How can a pair of helices hold on to a protein surface where greasy side chains, exposed backbone and charges of both signs lie close together? That is the problem posed by this site on a bacterial acyl dehydratase, which spans strands, a helical stretch and the start of the chain.

Target sequence: MFKEYFEDCAVGECVRTPGRTITETDIVNFAAFSGDWNSMHVDEEYSRTTPFGRRVAHGFLGLVTGVCLLGRLGWFTLWPRSLIGITAMDKVRFTAPVFIGDTLYLEAEIVELRAMSPERGLITTRMCIENQHKAPTITLRLQIVAGRRPDAASIPTESVSPPAT

Starting binder, an 89-residue miniprotein: MSEEEKKEKEKLEKELDKLKRILKFLKSSLKSHKAEREKYREKKRAGKSNGEDDLEERMLSEHISNLEREIRKVEKEIEEAKRKLRELQ

In silico complex, binder last:
Amino acid sequence: MFKEYFEDCAVGECVRTPGRTITETDIVNFAAFSGDWNSMHVDEEYSRTTPFGRRVAHGFLGLVTGVCLLGRLGWFTLWPRSLIGITAMDKVRFTAPVFIGDTLYLEAEIVELRAMSPERGLITTRMCIENQHKAPTITLRLQIVAGRRPDAASIPTESVSPPAT
Amino acid sequence: MSEEEKKEKEKLEKELDKLKRILKFLKSSLKSHKAEREKYREKKRAGKSNGEDDLEERMLSEHISNLEREIRKVEKEIEEAKRKLRELQ
């Protein structure tokens, strides 16, 4: 069923996405966008002297591109159309470097559903961003808020009767 | 069976279980996406679609293509895991 509301989600729903190869262009664009021009990301000669031995992608570049892989299946495959926004991110771990030429894949699973109010629910998604060797590069939990299904028993009261005059 | 082979078997069994859950959900999602796309195609055939509807139909078609490709990849991984398990007994 296509997901409209919080109630259309279930714990244990799990997806894997297409891959995205991280390129030199991605790193340069992210450096320009973020303002993070650290030599470890953009200076190949400097990077030869680091423990990585070559340029490494920004941790946040991997995070952003990895999480957004969910959109390759359509955002509303796992999350409902009533999505309002991200409220929290926790247990973020950067567990392996991402290099130019690495391909990132997202595995995502709904692990918690919590009603906040009659109108809002929280959806917690466990995410693992893996490389082409199935090695985790980033793991996290992402919490979103989504709208809940309107009361299905609502009856249009505007048409009941006009007031007596 | 060696201790190393027992560990590999358990790893493959866990991976196979996870792959089957992913496949089930992807297939259910594909069915839902195709049903939603058909609603837009019906609207278009009735002459009631607008530019926003046409964009939605194209986006659904792209997502359907990606879902189909991921389903095939997961199916292939499932068969490979099953083959490796047979080799370990």

Every structure and effect described here comes from a structural model and is plausible but untested by experiment. All mutations are in the binder, and each mutant is compared with the current lead, which at first is the starting design.

In R21V/L60Y, the binder gives up Arg21, which hydrogen-bonds to the backbone of target Gly12 and forms a salt bridge with Glu109, and Leu60, which rests against target Phe2. What is the expected binding outcome?

Prediction: Probably much diminished binding, with no reliable docked position. Valine cannot make arginine's polar links, and tyrosine may crowd target Phe2, but either change could be responsible.

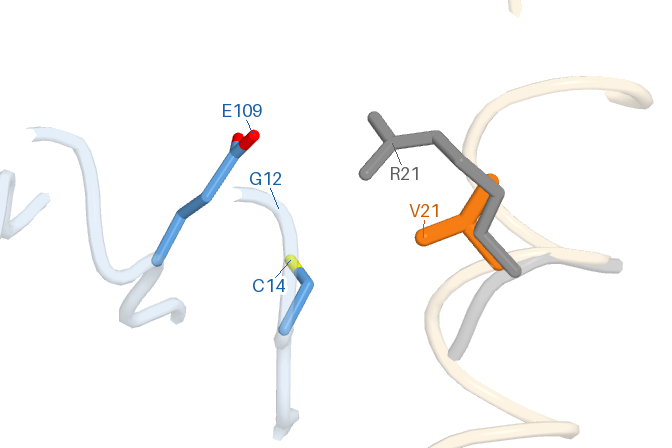
R21V overlaid on the earlier pose near target Gly12, Cys14 and Glu109, with the old side chain gray, the new one orange and target residues blue. In every panel, a dashed line is a polar contact in that particular model; the text goes by what most predictions agree on, which may be fewer bonds.

R21Q/F25V changes the same arginine along with Phe25, whose ring lies across target Lys3, Glu13, Val15, Thr77 and Leu78. Would this tighten or loosen the grip?

Prediction: Loosen it greatly, leaving the binder's placement uncertain. Glutamine lacks the charge for a salt bridge and valine lacks the reach of a ring, so both may contribute.

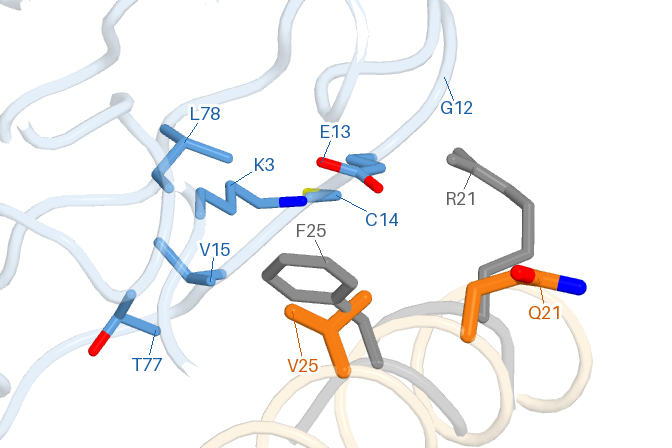
R21Q/F25V with target Gly12, Glu13, Val15, Thr77 and Leu78.

Leu67, on the binder's second helix, leans against target Leu73. Could you tell whether L67V gains or loses affinity?

Prediction: It loses a great deal, and no dependable complex emerges. Valine is still hydrophobic, but it is shorter and less comfortable in a helix, so it probably fails to preserve the fit against target Leu73.

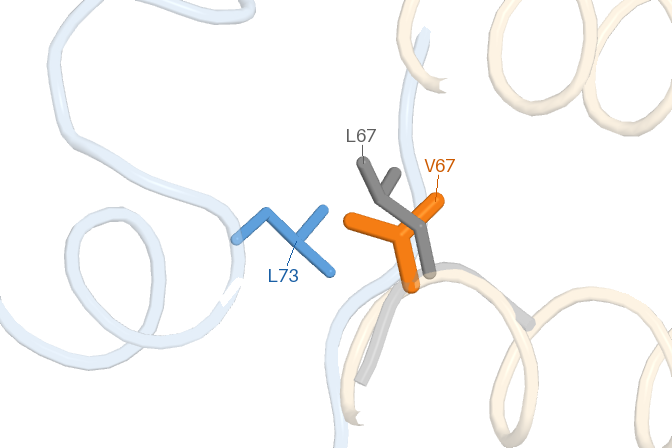
L67V overlaid on the earlier pose beside target Leu73.

R21N/F25D/E36Q replaces the arginine and the ring again, plus Glu36, which touches target Phe2. Should it go into affinity maturation?

Prediction: No; it seems to undermine binding severely, and the model cannot settle on a pose. Aspartate would put a negative charge near target Glu13 and Val15, an unpromising match, although the three effects cannot be separated.

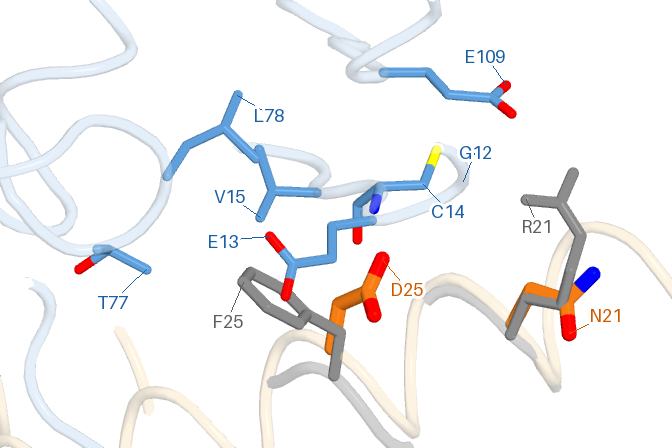
R21N/F25D overlaid on the earlier pose near target Glu13, Val15 and Glu109.

The binder's Ile22 covers target Cys14, Val15 and Arg16, while its Asn66 touches target Pro18 and hydrogen-bonds to the backbone of Arg72. Is I22A/N66W expected to increase affinity?

Prediction: No; a large decrease is expected, with no trustworthy binding mode. Alanine may leave a gap over the target strand, and tryptophan may be too bulky for the place of a small amide.

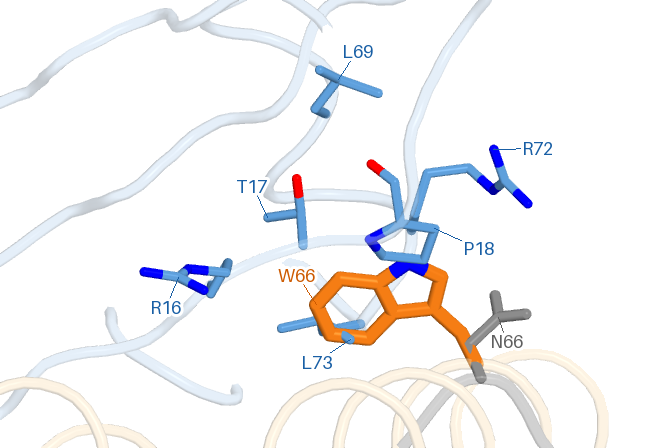
N66W overlaid on the earlier pose near target Pro18, Arg72 and Leu73.

E70R/E77R reverses two charges on the second helix. Glu70 sits against target Thr17 and Pro18, and Glu77 forms salt bridges with target Arg16 and Lys134. What is the impact on binding strength?

Prediction: It falls sharply, and the docking becomes unreliable. The likely cause is repulsion, since positive side chains now face a positive part of the target.

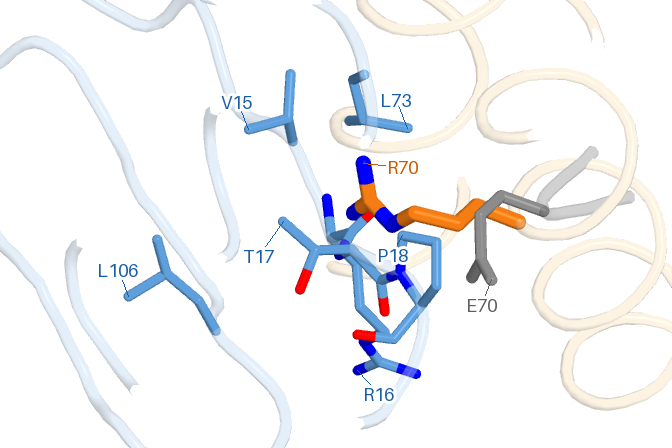
E70R overlaid on the earlier pose near target Arg16, Thr17 and Pro18.

Ser29, on the first helix, only grazes target Thr77. What outcome do you expect from S29E?

Prediction: Probably far weaker binding, without a well-defined complex. Light contact need not mean spare room: a long, charged side chain may not fit where the helix passes close to the target.

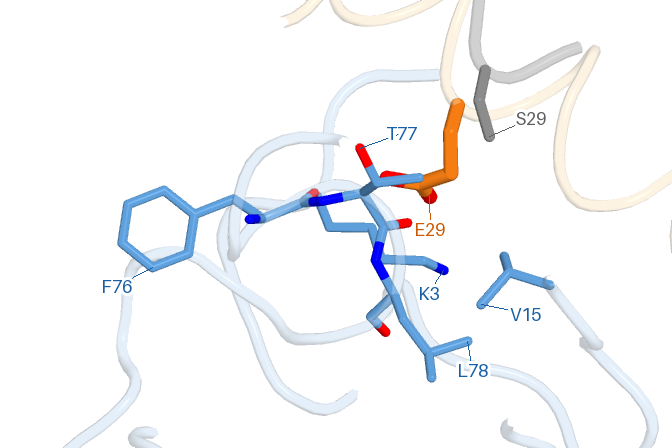
S29E overlaid on the earlier pose near target Phe76, Thr77 and Leu78.

The binder's His63 lies against target Leu73 and Gly74. Would H63Q tighten or loosen the grip?

Prediction: Tighten it, and this mutant becomes the current lead. Gln63 touches the same target residues, so the contacts do not explain the gain. A flexible amide may simply settle there more easily than a ring.

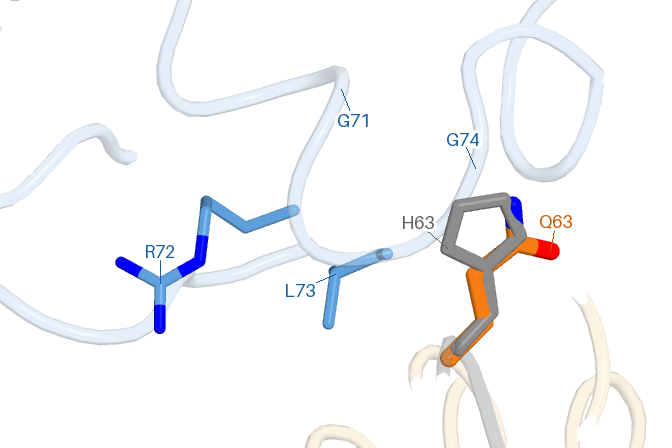
H63Q with target Gly71, Arg72, Leu73 and Gly74.

I22F/F25W enlarges Ile22, now touching target Cys14 and Arg16, and Phe25, still spread over the patch around target Val15 and Thr77. Does the mutant gain or lose affinity?

Prediction: It loses heavily, and no convincing pose remains. Two larger side chains a helical turn apart may hold the binder off the surface, though neither is tested alone.

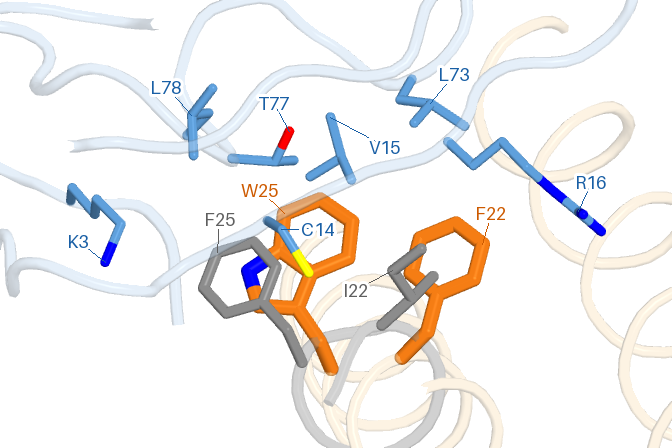
I22F/F25W with target Cys14, Val15, Arg16, Thr77 and Leu78.

R21L/L67P/E70L alters the binder's links to target Gly12 and Glu109, to Leu73, and to Thr17 and Pro18, respectively. Should it advance to affinity maturation?

Prediction: No; binding seems badly damaged, and the arrangement of the partners is unclear. Proline tends to break a helix, and the leucines remove charges that complement the target, so there are several possible culprits.

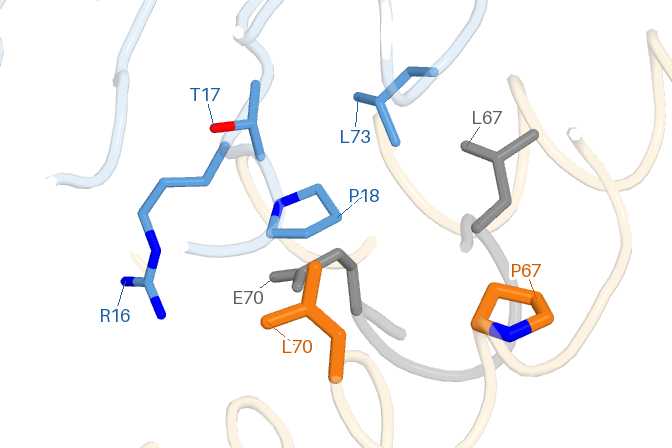
L67P/E70L overlaid on the earlier pose near target Arg16, Thr17, Pro18 and Leu73.

F25Y/L26T/E77D adds a hydroxyl to the ring at 25, replaces Leu26, which touches target Val15, and shortens Glu77, which pairs with target Arg16. Is affinity expected to rise?

Prediction: Yes, and all three mutations enter the current lead. Tyr25 shifts to target Gly12 and Glu13, Thr26 makes no lasting contact, and Asp77 keeps the salt bridge. The binder's Arg21 also reaches target Cys14. Tyrosine may suit this more polar spot, but no single mutation can take the credit.

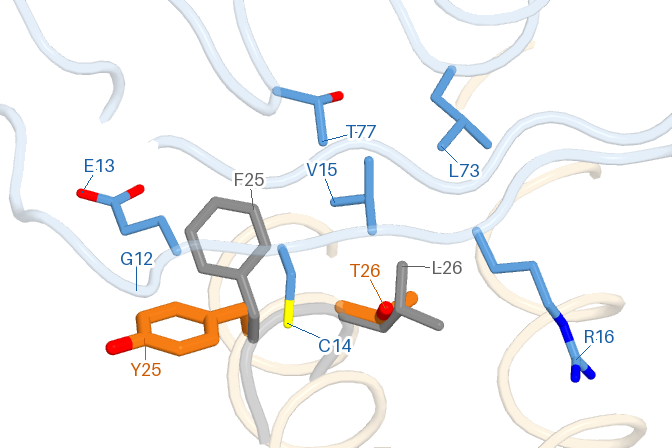
F25Y/L26T with target Gly12, Glu13, Cys14, Val15 and Thr77.

Asn50 lies in a binder loop and has no persistent contact with the target. How does N50T affect binding strength?

Prediction: It is essentially unaffected, and the mutation is not kept. Threonine also stays clear of the target, which probably explains the indifference.

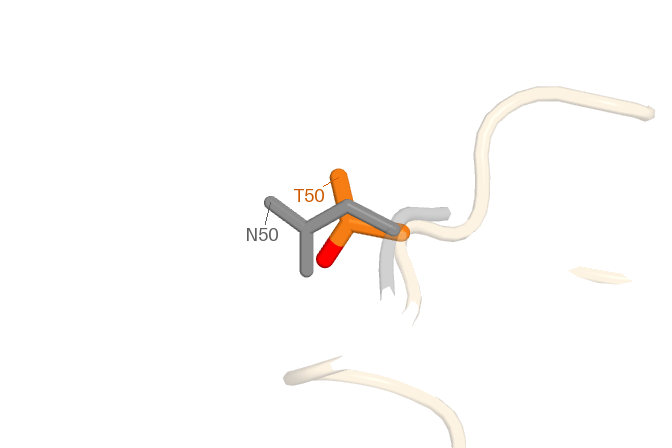
N50T, with no target residue near enough to draw.

The binder's His33 touches target Phe2 and Thr77 and hydrogen-bonds to the backbone of Leu73. What is the likely outcome of H33N?

Prediction: Probably diminished binding. Asn33 retains only target Phe2, and the binder's Leu60 loses touch with that ring. New contacts from binder Ser29 to target Thr77 and binder Asn66 to target Arg72 apparently do not compensate. Asparagine seems too short to span the site as histidine does.

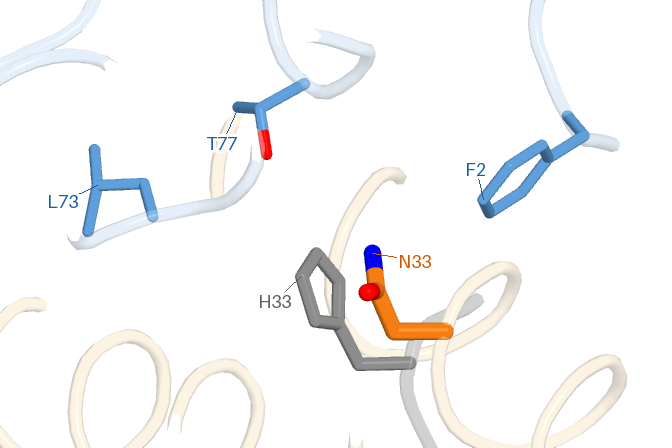
H33N with target Phe2, Leu73 and Thr77.

D77E restores the longer acid where the binder's Asp77 pairs with target Arg16. Would it tighten or loosen the grip?

Prediction: Neither, likely, so Asp77 stays. Glutamate reaches target Lys134 as well as Arg16, but the binder's Lys73 comes near that same arginine and its Arg21 leaves target Cys14. Either acid appears to serve, suggesting that the earlier triple mutant owed its gain to positions 25 or 26.

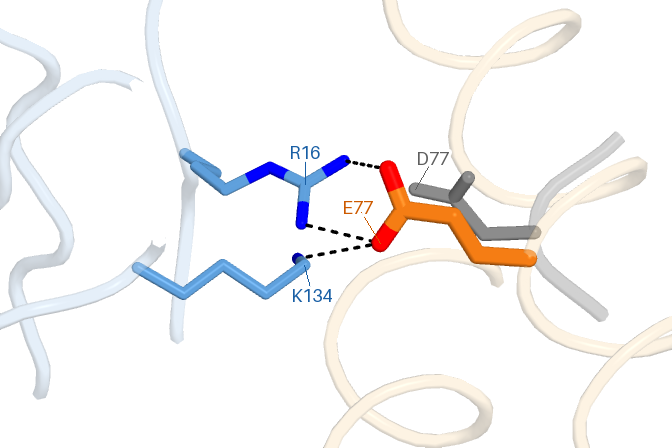
D77E with target Arg16 and Lys134.

S32M/H33N pairs the histidine replacement with a change at Ser32, which touches target Met1 and Phe2 and hydrogen-bonds to the Met1 backbone. Can you tell whether affinity is gained or lost?

Prediction: Much is lost, more than with H33N alone. Met32 keeps both neighbors but not the hydrogen bond, Asn33 again holds only target Phe2, and a salt bridge from binder Glu36 to target Arg81 disappears. Methionine seems to add a cost of its own, perhaps through bulk.

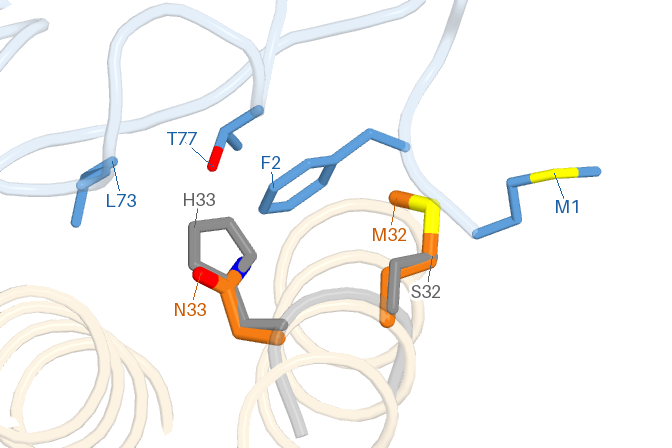
S32M/H33N with target Met1, Phe2, Leu73 and Thr77.

Y25F/N66D/K73E changes Tyr25, beside target Gly12 and Glu13; Asn66, which meets target Pro18 and the Arg72 backbone; and Lys73, which brushes target Arg16. Does it belong in affinity maturation?

Prediction: No; it seems to weaken binding. Phe25 regains its broad footprint, Asp66 trades the backbone hydrogen bond for a salt bridge with target Arg72, and Glu73 remains marginal. The binder's Arg21 slips off target Cys14. The cause is not isolated, but wider contact and better-matched charges evidently guarantee nothing.

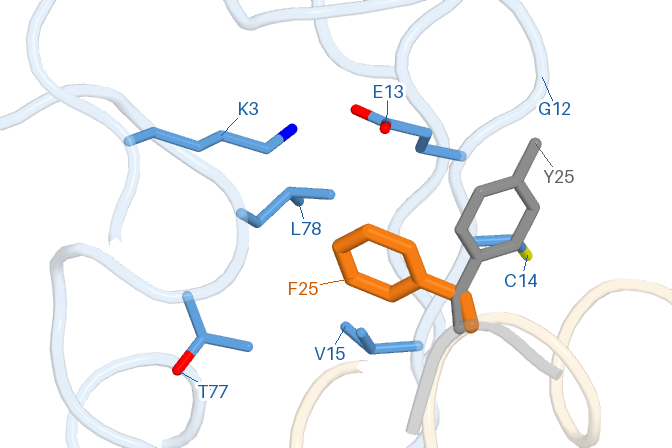
Y25F with target Lys3, Glu13, Val15, Thr77 and Leu78.

S29G/S32A removes two hydroxyls. In the current lead, Ser29 hydrogen-bonds to target Thr77 and Ser32 to the backbone of target Met1. Is an increase in affinity expected?

Prediction: Yes, and this pair joins the current lead. Gly29 just skims target Thr77, while Ala32 stays against target Met1 and Phe2. Binder Asn66 gains contact with target Arg72, though Arg21 and Leu60 lose target Cys14 and Phe2, respectively. Smaller residues may let the helix seat better, which fits the poor showing of glutamate at 29 and methionine at 32.

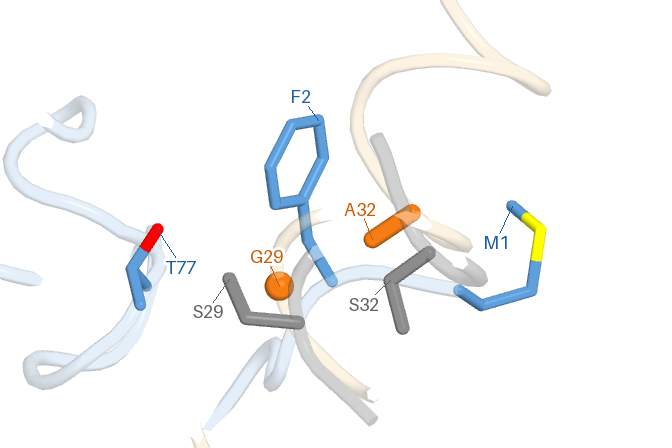
S29G/S32A with target Met1, Phe2 and Thr77.

The binder's Tyr25 now rests only on target Glu13. What does Y25R do to binding strength?

Prediction: It is about unchanged, so tyrosine stays. Arg25 stretches over target Lys3, Cys14 and Val15, forms a salt bridge with Glu13 and hydrogen-bonds to the Thr77 backbone. The nearby positive charge of target Lys3 may offset these gains, as may the loss of the hydrogen bond from binder His33 to target Leu73.

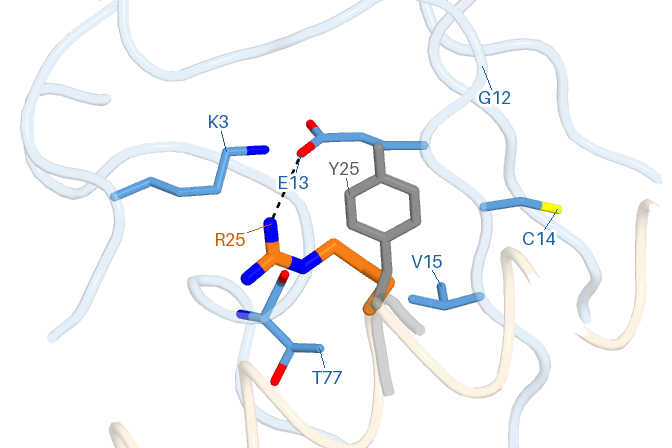
Y25R with target Lys3, Glu13, Cys14, Val15 and Thr77.

The best design overall thus carries F25Y/L26T/S29G/S32A/H63Q/E77D. It is predicted to bind far better than the start, with a confidently modelled interface.

Final binder sequence: MSEEEKKEKEKLEKELDKLKRILKYTKSGLKAHKAEREKYREKKRAGKSNGEDDLEERMLSEQISNLEREIRKVEKDIEEAKRKLRELQ

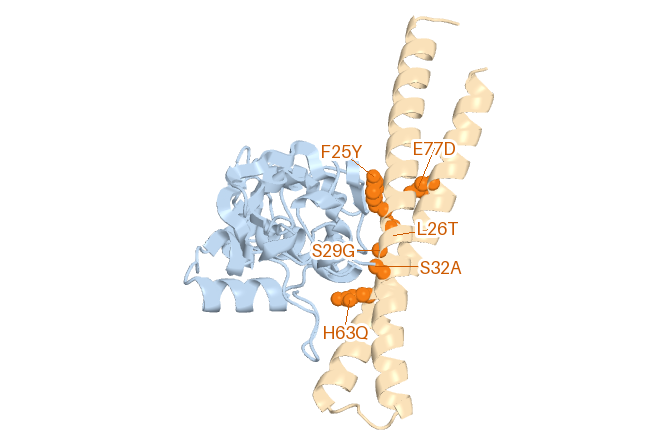
The final complex, with the target pale blue, the binder pale orange and the side chains that differ from the start as orange spheres.

What, then, does this target want? On the binder's first helix, the predictions favor Lys18 and Arg21 opposite target Glu107 and Glu109, and Ile22 over target Cys14 to Arg16, although Lys18 is never varied and the other two change only in combinations. Position 25 accepts tyrosine or arginine beside target Glu13, and the tyrosine comes with threonine at 26. Positions 29 and 32 do best small. His33 links target Phe2 to the Leu73 backbone, and Glu36 pairs with target Arg81.

On the second helix, the predictions favor Gln63 and Leu67 against target Leu73, Asn66 at the backbone of target Arg72, and acids at 70 and 77 facing target Arg16. They argue against bulk at 29 and 32, shorter side chains at 33 and 67, positive charge at both 70 and 77, and judging a mutation by how many contacts it adds.